# Designing a minibinder against a Stage V sporulation protein G-like protein

The target is the Stage V sporulation protein G-like protein from Fibrobacter.

Target sequence: MTNVQVFPFKEGANLGHMKGLATIVLNDQIQIRGLRVMDGENGMFVGYPIDTFYKGEDYRTVCLPITRQLREHIENCVLEKYQAAVA

Starting binder: SNLSEEQWNALAERLGPEEIAKIREAIEEIGFKELSAEDIYLVLLAAHEAQGKKSDLKAFLAFVRKVVFGQ

Every structure and binding outcome here is a computer prediction rather than a measurement.

## Variant 1

Q: Binder Ala26 shares a backbone hydrogen bond with target Lys10, while binder Asp39 touches target Leu21 and forms a salt bridge with target Arg33. What does Ala26→Leu/Asp39→Leu do?

A: The pair is predicted to be damaging, so the starting design remains the incumbent, the best so far. No reliable bound arrangement emerges. Crowding or loss of the salt bridge could be responsible, but neither edit is tested alone.

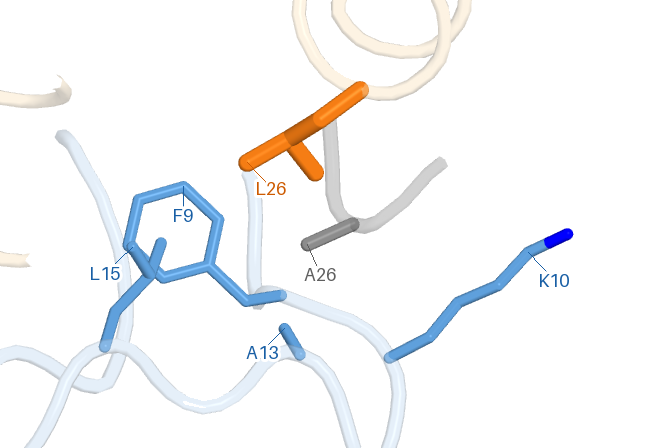
Ala26→Leu, with the old side chain gray, the new one orange, and target Phe9, Lys10, Ala13 and Leu15 blue. Here and below, any dashes link polar atoms that lie close in one sampled model; the description keeps to bonds found in a majority of the models.

## Variant 2

Q: Leu42, in the binder's third helix, lies against target Gly34, Arg36 and Ile50. How does Leu42→Ile fare?

A: Predicted binding is about the same, and the incumbent stays. Isoleucine keeps target Arg36 and Ile50 and exchanges Gly34 for Met18, while binder Glu34 gains a backbone hydrogen bond to target Arg33. Rearranging the same bulk seems an even trade.

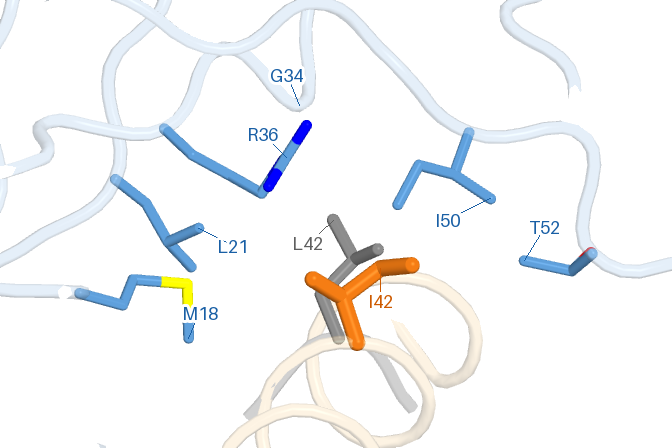
Leu42→Ile amid target Met18, Gly34, Arg36 and Ile50.

## Variant 3

Q: Leu61, in the binder's fourth helix, makes no lasting contact with the target. What comes of Leu61→Lys?

A: This variant is predicted to bind more tightly and becomes the incumbent. Lysine hydrogen-bonds to the backbone of target Gly56 and Asp58 and rests against Tyr59. Its long, flexible side chain probably brings an amino group within reach of that loop's carbonyl oxygens.

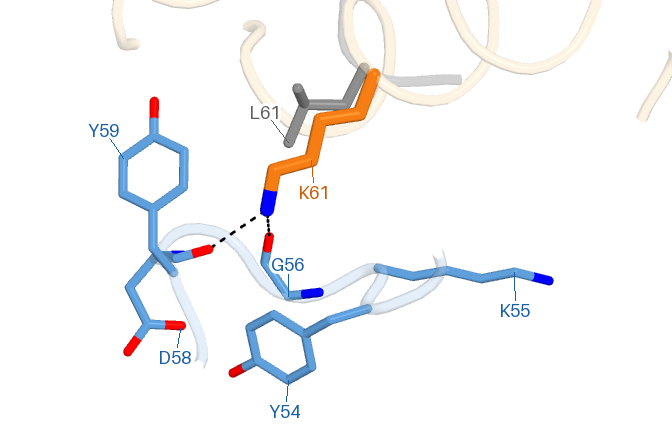
Leu61→Lys with target Gly56, Asp58 and Tyr59.

## Variant 4

Q: In the binder's second helix, Glu19 grazes target Asn14, and Ile30 meets target Phe7 and Phe9. What about Glu19→Gln/Ile30→Phe?

A: The calculation shows no clear preference, and neither edit is kept. Gln19 has no stable partner, while Phe30 touches target Phe7 and Pro8. The larger ring appears to shift the contact without improving it.

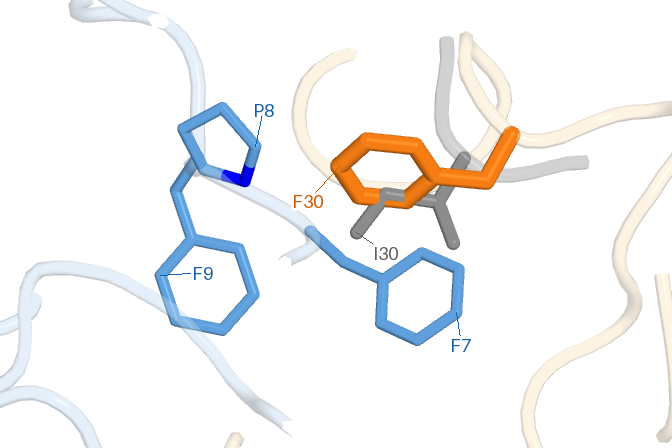
Ile30→Phe beside target Phe7, Pro8 and Phe9.

## Variant 5

Q: Binder Lys22, also in the second helix, leans on target Ala13. Does reversing its charge with Lys22→Asp matter?

A: The edit is predicted to be tolerated, leaving the incumbent in place. Aspartate loses the contact, which suggests that it contributes little.

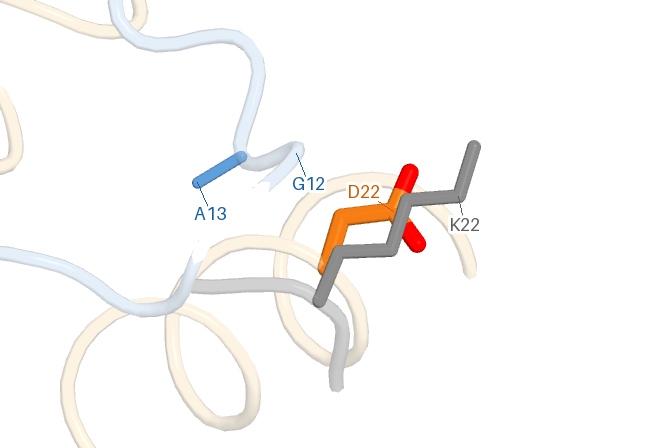
Lys22→Asp with target Gly12 and Ala13.

## Variant 6

Q: Glu49, in the binder's third helix, lies against target Tyr59 and hydrogen-bonds to it. What follows from Glu49→Pro?

A: It is predicted to impair binding and is dropped. Proline makes no persistent contact, binder Ala50 loses target Leu15, and binder Lys61 loses target Tyr59. Lacking a backbone amide hydrogen, proline may distort the helix and so disturb other contacts.

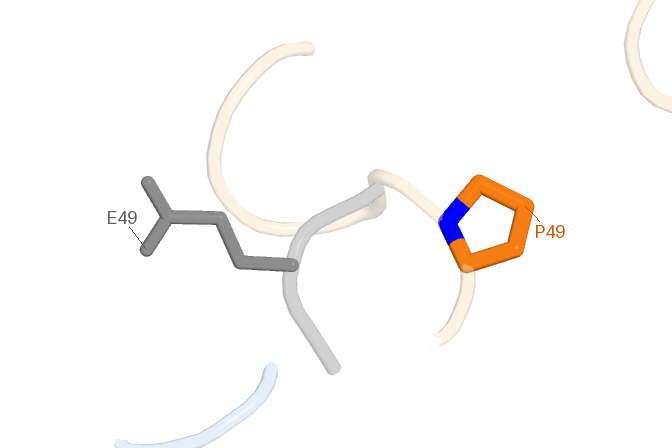
Glu49→Pro, with the old binder overlaid on the new pose and no target residue near enough to draw.

## Variant 7

Q: Binder Ala46, in the third helix, sits against target Leu15 and Met18. How does Ala46→Glu compare?

A: The calculation disfavors it, so alanine stays. Glutamate retains only target Met18. Among other shifts, binder Val43 loses target Leu15 and binder Leu42 loses target Arg36. A larger, charged side chain probably fits this nonpolar patch poorly.

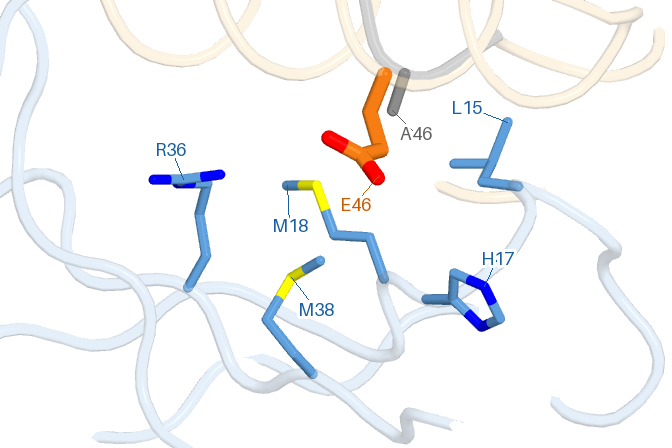
Ala46→Glu among target Leu15, His17, Met18 and Arg36.

## Variant 8

Q: Binder Lys61 bonds to the backbone of target Gly56 and Asp58 and touches Tyr59. What does Lys61→His change?

A: The variant is predicted to bind more weakly, and lysine is retained. Histidine has no sustained contact, probably because it cannot reach the loop. Binder Arg65 gains hydrogen bonds to the backbone of target Thr52 and Tyr54, apparently without making up the loss.

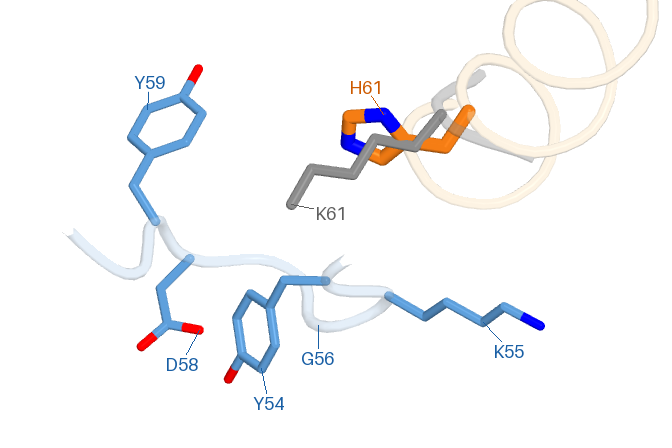
Lys61→His with target Tyr54, Gly56, Asp58 and Tyr59.

## Variant 9

Q: In the incumbent, binder Leu42 touches target Arg36 and Ile50. What is the effect of Leu42→Thr?

A: The edit is predicted to be advantageous and is carried forward. Threonine touches target Met18 and Arg36, while binder Asp39 loses its salt bridge to target Arg33. Isoleucine also reaches Met18 without benefit, so threonine's smaller size or its polarity beside the arginine may be what counts.

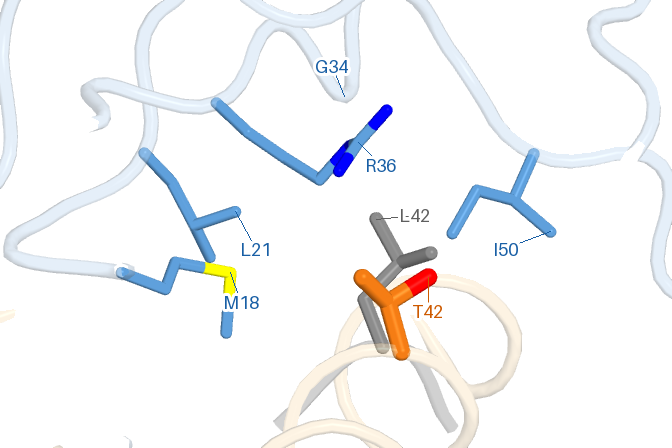
Leu42→Thr amid target Met18, Arg36 and Ile50.

## Variant 10

Q: In the binder's fourth helix, Lys58 touches target Gly56 and Glu57, while Lys61 engages target Gly56, Asp58 and Tyr59. How does Lys58→Gln/Lys61→Thr fare?

A: Weaker binding is predicted, and the incumbent stands. Gln58 keeps target Glu57 and hydrogen-bonds to the backbone of target Lys55, but Thr61 loses hold of the loop. Given the histidine result, removing Lys61 is the likelier cause, though the edits come together.

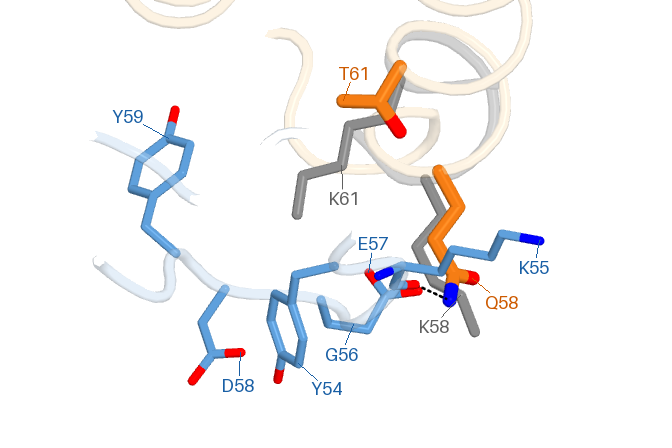
Lys58→Gln/Lys61→Thr with the target loop from Tyr54 to Tyr59.

## Variant 11

Q: Glu38, in the binder's third helix, rests on target Thr52. What does shortening it with Glu38→Asp do?

A: The prediction hardly moves, so glutamate remains. Aspartate keeps both the charge and the contact, suggesting that exact length matters little here.

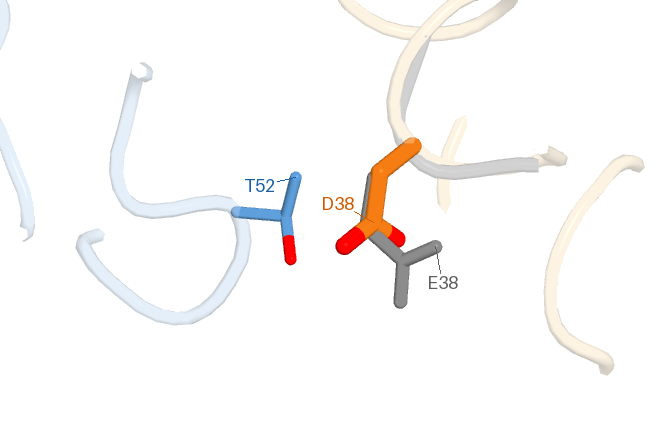
Glu38→Asp beside target Thr52.

## Variant 12

Q: Binder Lys58 lies along target Gly56 and Glu57. What happens with Lys58→Ala?

A: It is predicted to be tolerated but is not adopted. Alanine still touches target Glu57, and both it and binder Leu57 form backbone hydrogen bonds with that residue. This lysine's side chain seems dispensable, which points again to position 61 in variant 10.

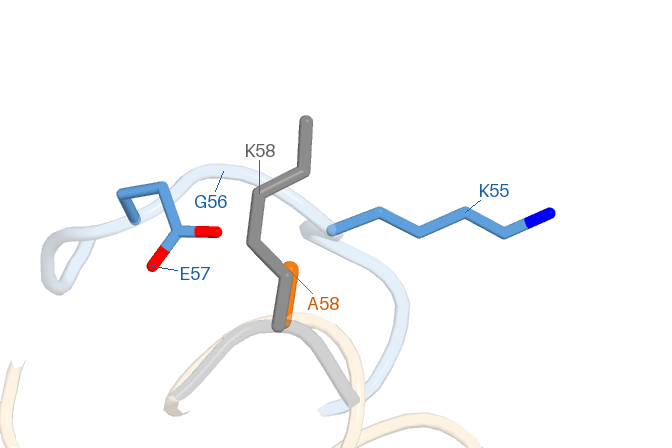
Lys58→Ala with target Lys55, Gly56 and Glu57.

## Variant 13

Q: Binder Ala46 contacts target Leu15 and Met18. What results when Ala46→Gly removes its methyl group?

A: The edit is predicted to be damaging and is discarded. Glycine only brushes those residues, and binder Thr42 and Val43 lose target Met18. The methyl probably fills a small space, and glycine may also loosen the helix.

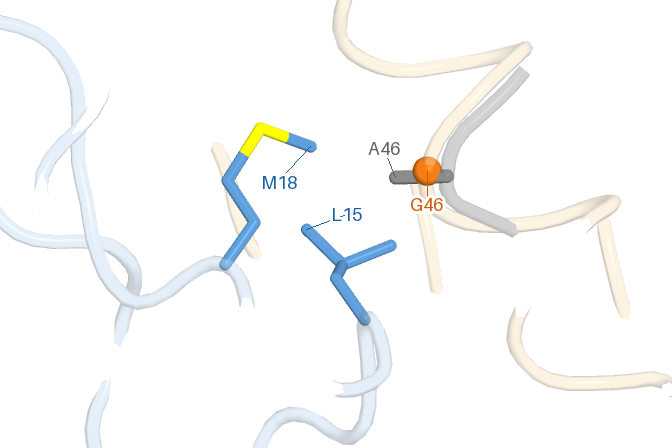
Ala46→Gly with target Leu15 and Met18.

## Variant 14

Q: Glu25, in the binder's second helix, forms a salt bridge with target Lys10. How does Glu25→Ser compare?

A: Computed binding is essentially unchanged, and the incumbent stays. Serine scarcely reaches the lysine. The bridge may be worth little because water competes for both charges.

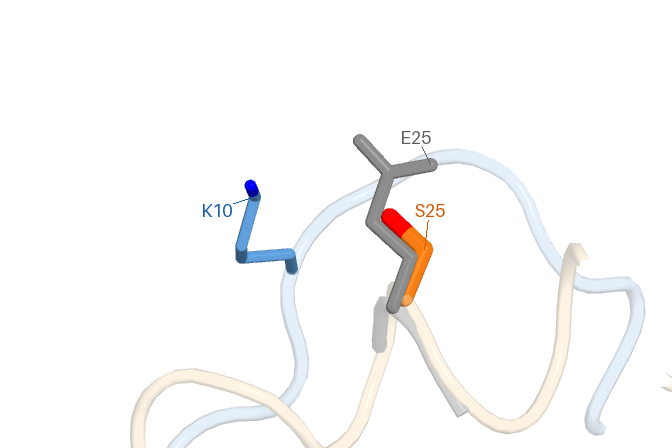
Glu25→Ser with target Lys10.

## Variant 15

Q: In a binder loop, Phe32 has no regular target partner, while Glu34 touches target Phe7 and makes a backbone hydrogen bond to target Arg33. What does Phe32→Pro/Glu34→Asn do?

A: The pair is predicted to improve binding greatly, giving a new incumbent. Pro32 remains unengaged and Asn34 keeps only target Phe7, so local contacts do not explain the gain.

Elsewhere, binder Glu19 bonds to the backbone of target Asn14, and binder Lys22 and Glu29 meet target Gly12 and Lys10, respectively. Binder Ala26, Ile27 and Glu49 lose contacts. A reshaped loop may reposition the second helix, but neither edit can be credited alone.

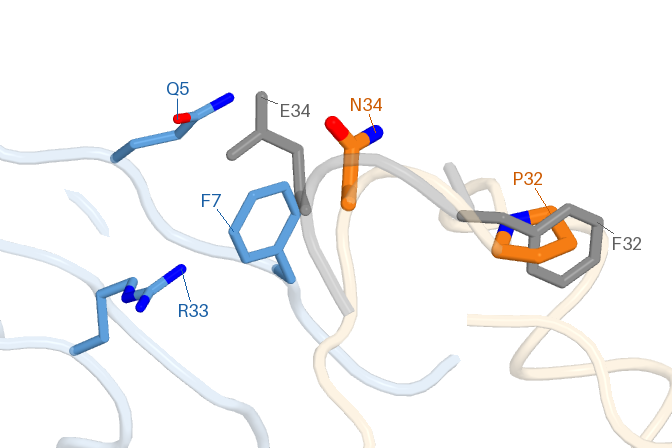
Phe32→Pro/Glu34→Asn with target Gln5, Phe7 and Arg33.

## Variant 16

Q: Binder Lys22 now touches target Gly12 and Ala13, and binder Glu38 touches target Thr52. What about Lys22→Glu/Glu38→Asp?

A: The pair is predicted to be neutral and is not kept. Glu22 retains target Gly12, and Asp38 retains target Thr52. Binder Glu25 gains a salt bridge to target Lys10 as binder Glu19 loses its hydrogen bond. Both edited positions again appear permissive.

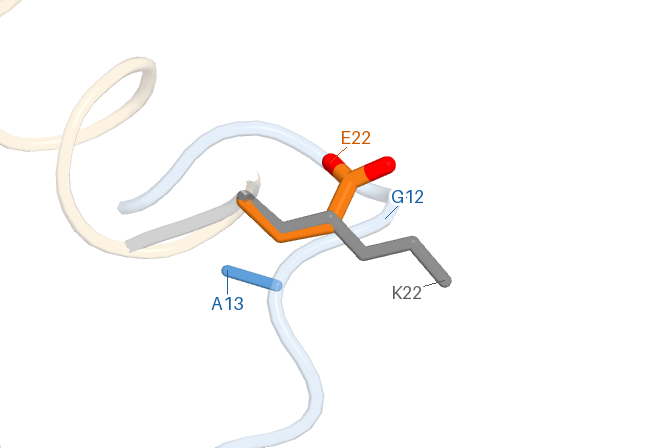
Lys22→Glu with target Gly12 and Ala13.

## What this target wants

The best design is variant 15, which carries Phe32→Pro/Glu34→Asn/Leu42→Thr/Leu61→Lys and is predicted to bind far more tightly than the start.

Final binder: SNLSEEQWNALAERLGPEEIAKIREAIEEIGPKNLSAEDIYTVLLAAHEAQGKKSDLKAFKAFVRKVVFGQ

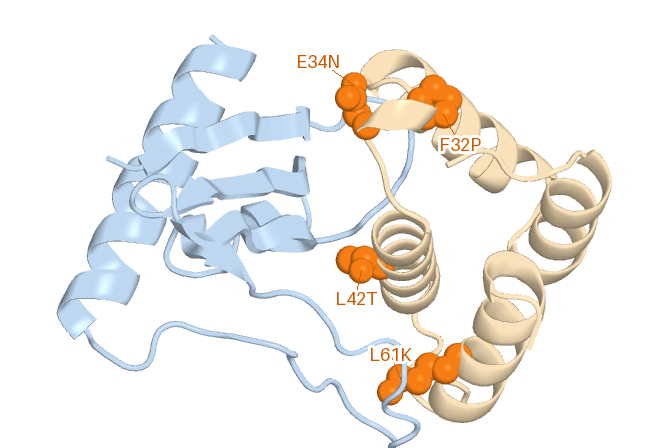
The final complex, with the target pale blue, the binder pale orange and side chains that differ from the start as orange spheres.

The predictions favor a long hydrogen-bond donor, lysine, at binder position 61, facing the target backbone around Gly56 and Asp58. In the third helix they favor compact side chains: alanine at 46 against target Leu15 and Met18, and threonine at 42 against target Met18 and Arg36. Binder Pro32 and Asn34 are strongly favored as a pair.

Nonpolar binder residues also support the modelled interface: Ile30 on target Phe7 and Phe9, Val43 on target Phe9 and Leu15, and Leu45 on target Tyr59, though positions 43 and 45 are never varied. Binder positions 22, 25, 38 and 58 accept some change.

The predictions disfavor histidine, and probably threonine, at 61, glutamate or glycine at 46, proline at 49, and leucines at 26 and 39 together.